# Side-chain replacements in a minibinder against a cupin domain

A phenylalanine, the only one at the site examined here, lies among valines and isoleucines on the strands of the target, a cupin type-2 domain-containing protein from Candidatus Jettenia. The target sequence may represent one domain of that protein.

Target: MGKINVKEQIEFSKEKYVSKILFDSDKARVVLFCLEKGQEVPLHTVKPQVIMLVISGKGSFTVGDKIYKVKPDSVAICESMEAHGMKADEQMVVLASIVPRP

Starting 92-residue minibinder: GLLRILRDRSDRLSPRENFEILRAAKREFRRQGLSNIAAYQAVARSLYAEVGAERMLRIMEALARYIRRSDTYDVEAAHLYYSLEAYYEEQQ

Structure prediction before any mutation:
Amino acid sequence: MGKINVKEQIEFSKEKYVSKILFDSDKARVVLFCLEKGQEVPLHTVKPQVIMLVISGKGSFTVGDKIYKVKPDSVAICESMEAHGMKADEQMVVLASIVPRP
Amino acid sequence: GLLRILRDRSDRLSPRENFEILRAAKREFRRQGLSNIAAYQAVARSLYAEVGAERMLRIMEALARYIRRSDTYDVEAAHLYYSLEAYYEEQQ
């Protein structure tokens, strides 16, 4: 698999955030999170490191015990088992890379 | 409780059914006032106590299969799996 145009993959739902697996292998998973205003991905932990990039919109990322305001091109890095979550202050699209996949 | 079902029947349940019971147990801990993260930790601890290491490992393997077969990234399932894994590894 070579290239993915993220804008072609964007999809929203009024009921909850949308999560789409764009790429999945033994070494990495790439997920697109699409949030309408006010939607959240609840605080959670996973063993892989998670790298989150804001493609569009604005909101906040929680990483560990800190909350960061984020905007396009914001990148957050969550370490193994570090709590993380996100909330959309306006319609927001986030590309998450989950590495290494266990 | 709900986790006793897994002690008795986890081998007869689908990966999805195993997940749904674990999620229901987490919801019960949330109703008791635990945070989302603390509730998953409580599920891991309670499951190990109820079913022991060998059965917990098989339940974790079923949950991994459920996660890998999904077209969407189920954050709750992932959180659950890694909470179980962390506790399991701690006990070894």
């Amino acid at each position: 698999m070579g290239k993915i145009n993220v804008k072609e993959q964007i999809e929203f739902s009024k009921e909850k955030y949308v999560s789409k697996i764009l790429f999945d292998s033994d070494k990495a998973r790439v997920v697109l999170f699409c949030l309408e205003k006010g939607q959240e991905v609840p605080l959670h932990t996973v063993k892989p490191q998670v790298i989150m990039l804001v493609i569009s919109g604005k909101g906040s990322f929680t990483v560990g015990d800190k909350i960061y305001k984020v905007k396009p091109d914001s990148v957050a890095i969550c370490e193994s088992m570090e709590a993380h979550g996100m909330k959309a202050d306006e319609q927001m699209v986030v590309l998450a890379s989950i590495v290494p996949r266990p | 409780g709900l986790l006793r079902i897994l002690r008795d029947r986890s081998d007869r349940l689908s990966p999805r059914e195993n997940f749904e019971i674990l999620r229901a147990a987490k919801r019960e801990f949330r109703r008791q006032g635990l945070s989302n993260i603390a509730a998953y930790q409580a599920v891991a601890r309670s499951l190990y106590a109820e079913v022991g290491a060998e059965r917990m490992l098989r339940i974790m393997e079923a949950l991994a299969r459920y996660i890998r077969r999904s077209d969407t990234y189920d954050v709750e399932a992932a959180h659950l799996y890694y909470s179980l894994e962390a506790y399991y590894e701690e006990q070894q």

All structures and binding effects below came from computation rather than measurement. Each candidate was built on the current lead and compared with it. The first lead was the starting design, which could not be placed on the target with confidence.

## H79Q

Binder H79, in helix 5, had no assignable contacts. Following H79Q, predicted binding to the target was reduced. The candidate also lacked a reliable pose, leaving the decline unexplained, and was dropped.

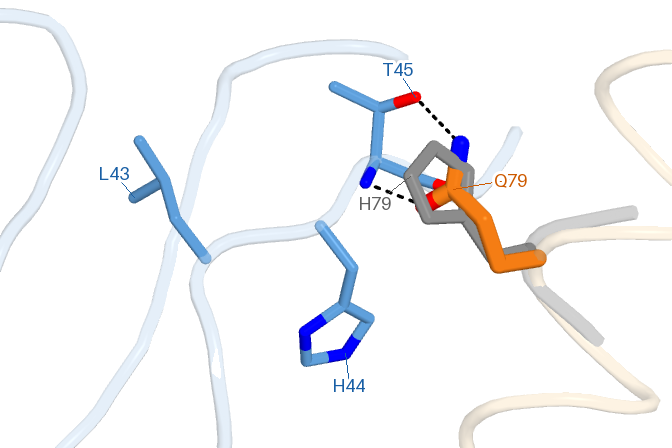
H79Q near target L43, H44 and T45, with the old side chain gray, the new one orange and target residues blue. In every panel, a dashed line is a polar contact in that particular model; a bond that most other predictions lack is treated as absent in the text.

## R68I

Binder R68, in helix 4, likewise had no known partners. The R68I variant was predicted to leave the binder about as able to bind. Trading a charge for a branched hydrocarbon did not settle the pose, and the lead stood.

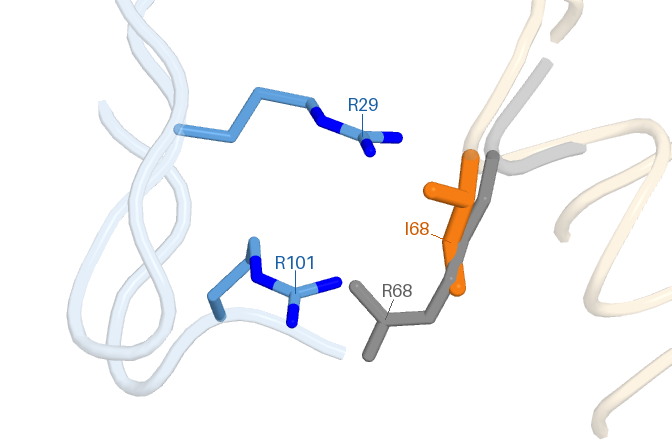
R68I near target R29 and R101.

## M60R, R69E and T72H

This candidate altered binder M60 and R69 in helix 4 and T72 in the following loop, none with assignable contacts. With these replacements, the modelled binder appeared to bind more tightly, and it became the current lead. A pose emerged in which H72 grazed target S19 and I21, while R60 and E69 made no lasting contact. No single replacement could be credited.

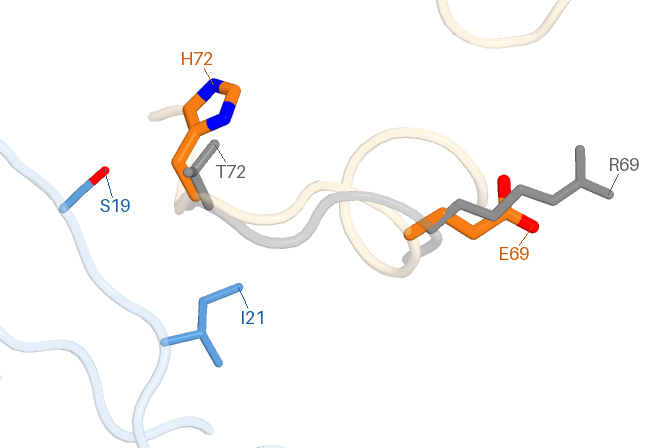
T72H and R69E with target S19 and I21.

## Y81W

Binder Y81, in helix 5, lightly touched target P102. Following Y81W, predicted binding was reduced. The pose became uncertain, perhaps because the larger ring fitted poorly at this edge of the interface, and tyrosine was kept.

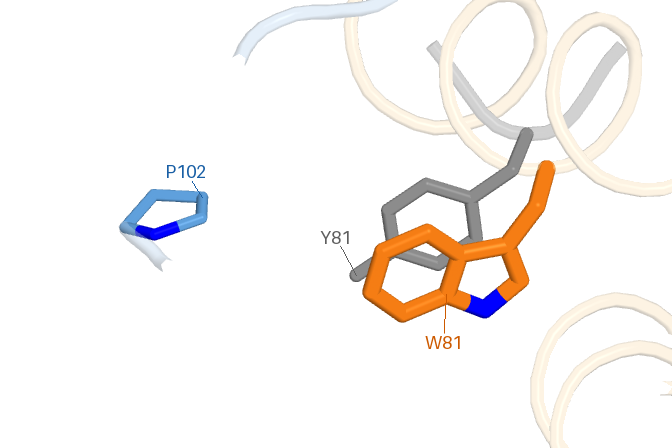
Y81W beside target P102.

## I67V, Y73V and E89R

Binder I67, in helix 4, grazed target R29, and E89, in helix 5, formed a salt bridge with target K47. The binder's loop residue Y73 lay against target R29, V31, F33 and I98, its backbone hydrogen-bonding to S19. The variant was predicted to be far less able to bind and was discarded. No reliable pose remained. Removing a ring from a largely hydrophobic patch and reversing a charge beside a lysine were both plausible causes.

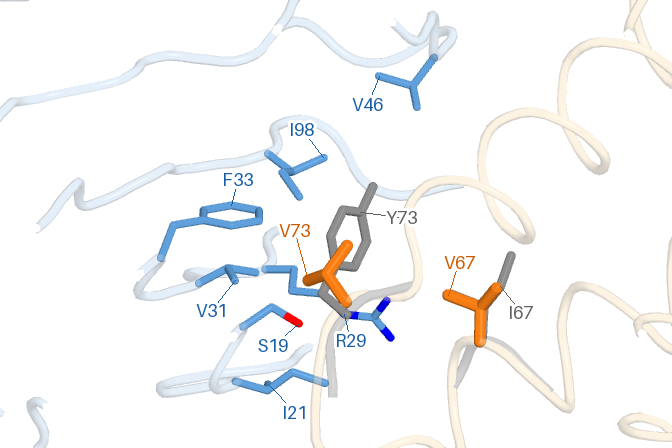
Y73V and I67V laid onto the earlier pose, with target residues including R29, V31, F33 and I98.

## I37A

Binder I37, in helix 3, brushed target L43 and T45. With I37A, the modelled binder appeared to bind about as tightly, and the lead was unchanged. Alanine made no stable contact, and binder H79 lost a hydrogen bond to target T45. Those interactions apparently contributed little in this design.

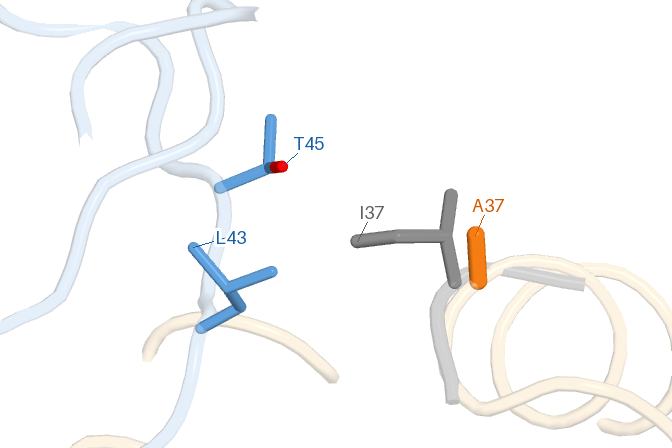
I37A near target L43 and T45.

## E85D

Binder E85, in helix 5, formed a salt bridge with target K47. Following E85D, predicted binding was essentially unaltered. Aspartate kept the bridge, suggesting that a shorter acid served equally well, but it was not carried forward.

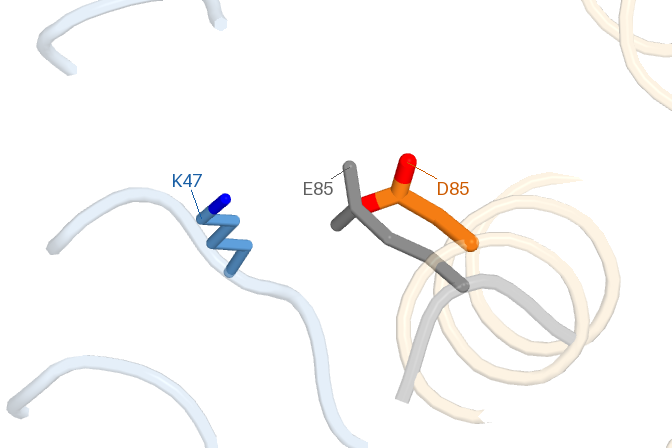
E85D beside target K47.

## S83T

Binder S83, in helix 5, had no persistent target contact. The S83T variant was predicted to leave the binder far better able to bind, and it became the current lead. Threonine only grazed target T45, but binder I37 now packed against target H44. The added methyl group may have helped seat helices 3 and 5 against this target loop.

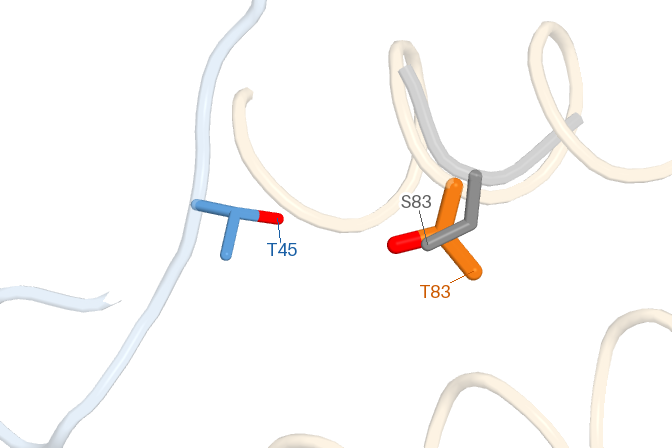
S83T near target T45.

## I67M, Y82M and E85V

Binder I67 grazed target R29, Y82 in helix 5 rested on target V46, K47 and P48, and E85 paired with K47. With all three replaced, the modelled binder appeared to bind far less tightly and was rejected. The pose was no longer dependable. Loss of the broad aromatic face, the charge pair or both may have been responsible.

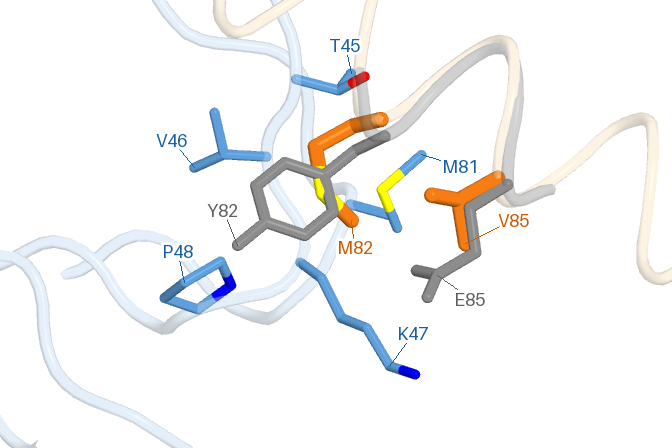
Y82M and E85V laid onto the earlier pose, with target T45, V46, K47, P48 and M81.

## N36D, I37A and H79S

Binder N36, in helix 3, contacted target P42 and hydrogen-bonded to the L43 backbone. Binder I37 packed against target L43, H44 and A83, while H79 lay on target H44 and T45 and hydrogen-bonded to T45.

Following these replacements, predicted binding was greatly reduced, and the lead stood. D36 merely packed against target L43, A37 lost contact, and S79 kept only a bond to the T45 backbone. Binder Y73 also lost its backbone-to-backbone bond with target S19. Aspartate lacks asparagine's hydrogen-bond donor and the other two side chains were smaller, so several losses probably combined.

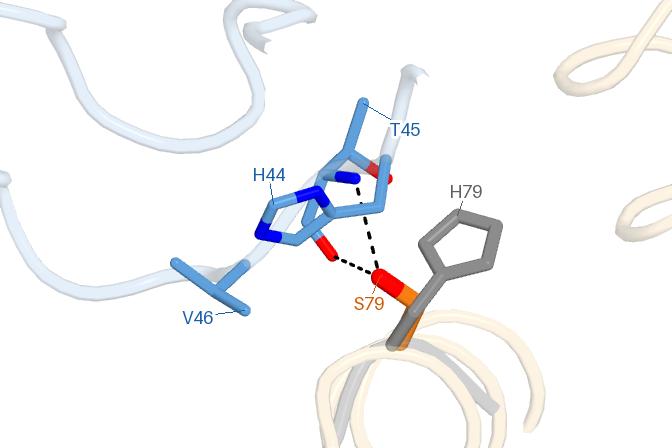
H79S with target H44, T45 and V46.

## Y40A

Binder Y40, in helix 3, made no sustained contact with the target. The Y40A variant was predicted to be better able to bind and became the current lead. Alanine made no contact either, but binder I37 gained packing against target T45 while H79 lost its hydrogen bonds to that residue. Removing the ring may have let the helices settle differently, with packing outweighing the lost bonds.

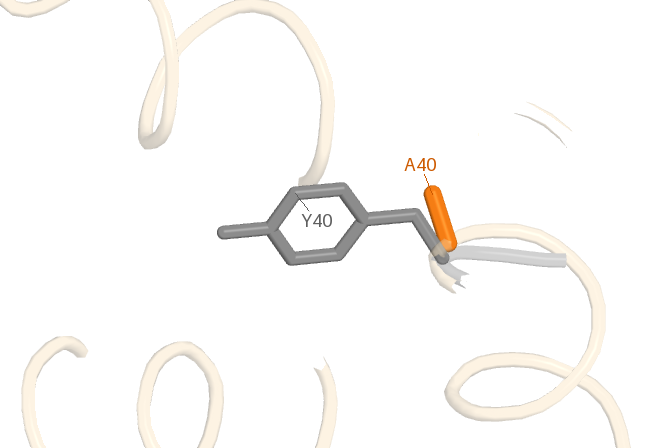
Y40A, with no target residue close enough to be drawn.

## H79Q in the current lead

Binder H79 now packed against target H44 and T45. With H79Q, the modelled binder appeared to bind less tightly, so histidine stayed. Glutamine retained only the H44 contact, although binder N36 gained packing on target P42 and E89 a salt bridge with target K47. A flat ring probably covered this loop better than a flexible amide.

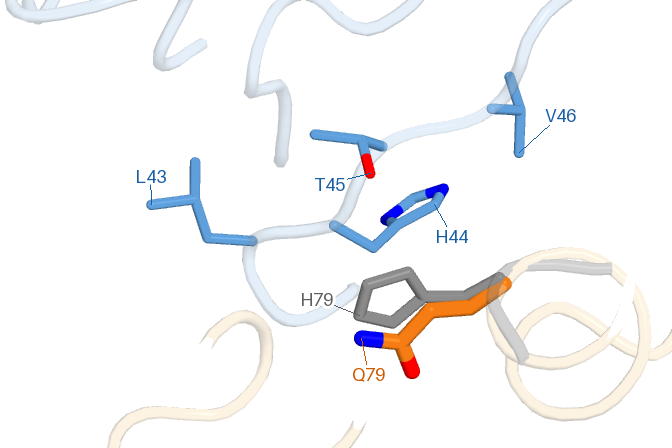
H79Q with target L43, H44, T45 and V46.

## D71Y, Y73H and V75F

The binder's loop residue D71 grazed target I21, and Y73 covered target R29, V31, F33 and I98. Binder V75, in helix 5, sat against target Y17, F33, V41 and H44.

Following these replacements, predicted binding was greatly reduced, and the candidate was dropped. Y71 still only grazed target I21. H73 gained a hydrogen bond to target R29 but lost the backbone-to-backbone bond with S19, and neither H73 nor F75 reached F33. Uncovering that hydrophobic ring may have been costly.

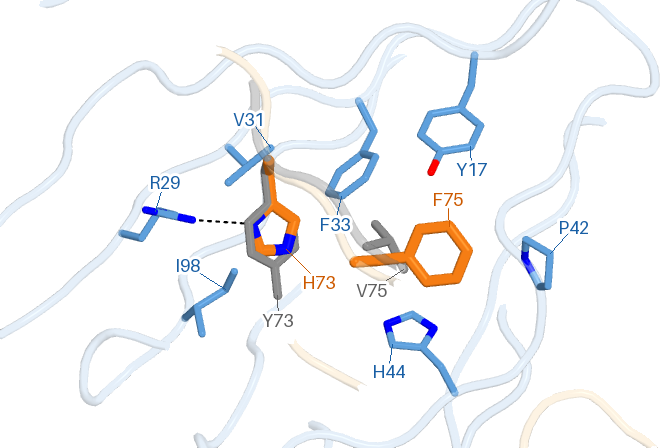
Y73H and V75F with target residues including Y17, R29, F33 and H44.

## I37R

Binder I37 packed against target L43, H44, T45 and A83. The I37R variant was predicted to be far less able to bind and was rejected. Arginine kept only target L43 and A83, and new packing of binder N36 on target P42 did not compensate. A long, charged side chain probably suited this uncharged surface poorly.

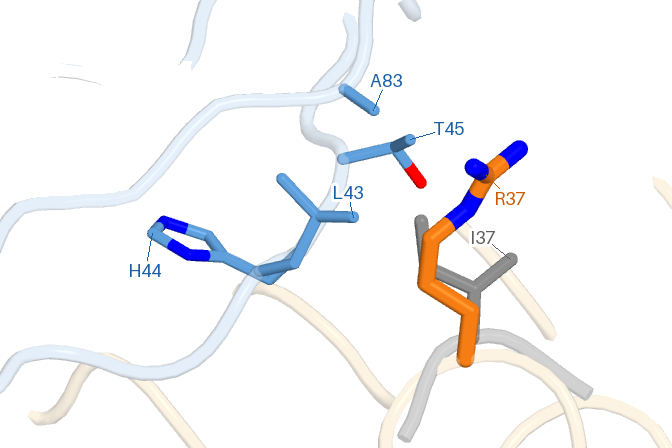
I37R with target L43, H44, T45 and A83.

## H72F, Y73S and A86V

Binder H72 brushed target S19 and I21, Y73 covered the patch around target F33, and A86, in helix 5, grazed target M81. With all three replaced, the modelled binder appeared to bind far less tightly, and the lead stood. No reliable pose remained. Serine's inability to cover the patch was a likely cause, though it was not isolated.

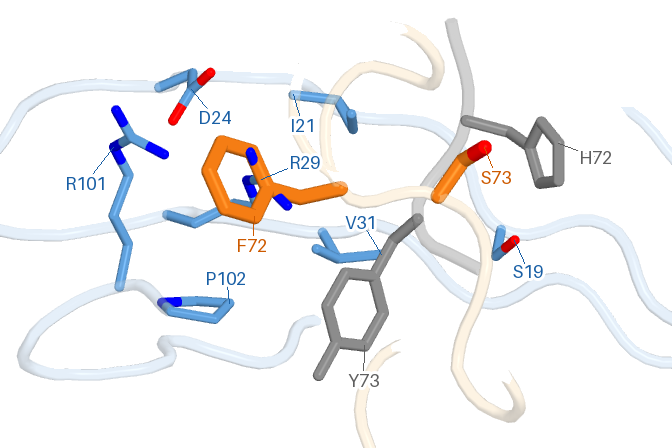
Y73S and H72F laid onto the earlier pose, with target residues including S19, I21, R29 and V31.

## E85F

Binder E85 held its salt bridge with target K47. Following E85F, predicted binding was reduced, and glutamate was retained. Phenylalanine packed against the lysine but could not pair with its charge. Taken with the aspartate result, this suggested that the negative charge was the useful feature.

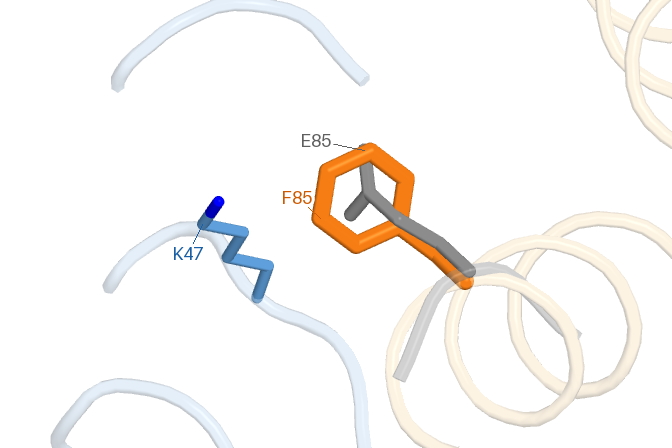
E85F beside target K47.

## R68Y, Y73F and E85N

Binder R68 lightly touched target R29 and R101, Y73 spanned the strand patch, and E85 paired with target K47. The variant was predicted to be far less able to bind and was discarded. Y68 and N85 made no lasting contact. F73 kept target V31, F33 and I98 but lost R29 and the backbone-to-backbone bond with S19. The missing tyrosine hydroxyl and the missing salt bridge could each have contributed.

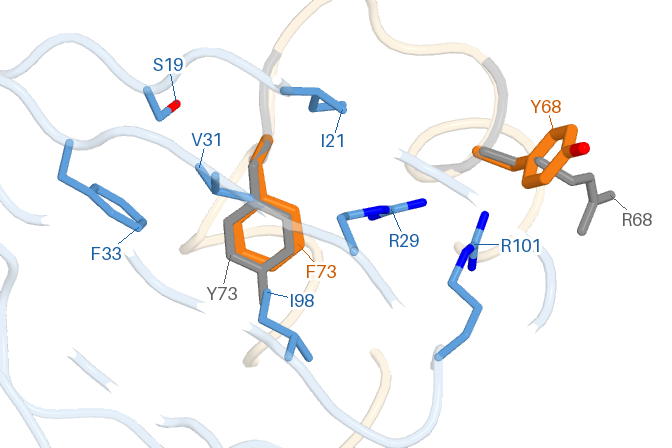
Y73F and R68Y with target residues including S19, R29, F33 and R101.

## A78L

Binder A78, in helix 5, grazed target V46. With A78L, the modelled binder appeared to bind about as tightly, and alanine was kept. Leucine also only grazed V46, so its bulk apparently added little. Binder Y73 lost its backbone-to-backbone bond with target S19, suggesting that this bond alone was not decisive.

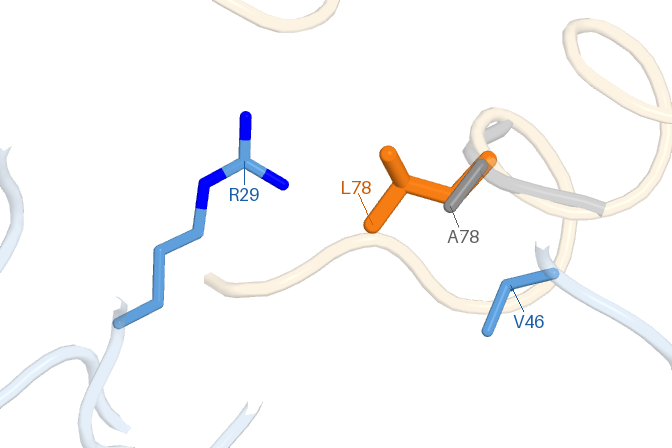
A78L near target R29 and V46.

## I37M, D71E and A78G

Binder I37 packed against target L43, H44, T45 and A83, while D71 and A78 brushed target I21 and V46, respectively. Following these replacements, predicted binding was greatly reduced, and the lead stood. All three positions kept their partners, and binder N36 and Y73 gained packing on target P42 and S19, so the contacts did not explain the decline. Glycine may have destabilized helix 5.

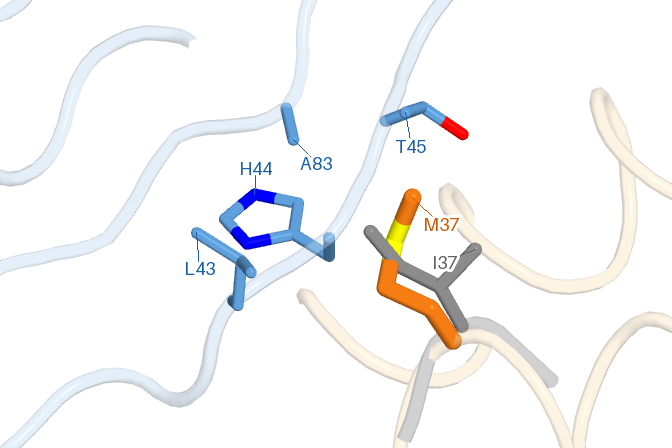
I37M with target L43, H44, T45 and A83.

## The final design and what the target favors

The best design carried M60R, R69E, T72H, S83T and Y40A. It had a confidently modelled interface and was predicted to bind far better than the starting design.

Final design: GLLRILRDRSDRLSPRENFEILRAAKREFRRQGLSNIAAAQAVARSLYAEVGAERMLRIREALARYIRESDHYDVEAAHLYYTLEAYYEEQQ

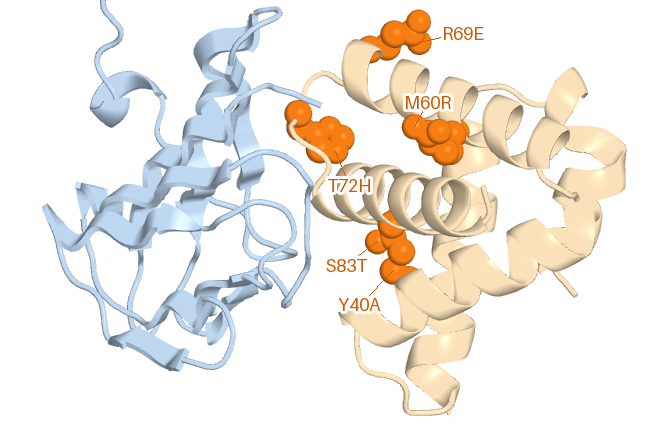
The final complex, with the target pale blue, the binder pale orange and side chains that differ from the start as orange spheres.

On the target's strands, the predictions favored binder Y73 covering R29, V31, F33 and I98 with its backbone bonded to S19, and a compact V75 against target Y17, F33, V41 and H44. Every candidate that changed either fared far worse, though neither was replaced alone.

Along the target loop from L43 to P48, they favored a branched hydrophobic residue at binder position 37, histidine at 79 and an acid of either length at 85, facing K47. Binder N36 bonded to the target L43 backbone, and Y82 lay across target V46, K47, P48 and P102, although these two were also changed only in combination.

Behind these contacts, the predictions favored threonine at binder position 83 and alanine at 40, both of which seemed to act through I37 packing. They disfavored arginine at 37, glutamine at 79, tryptophan at 81 and loss of the charge at 85.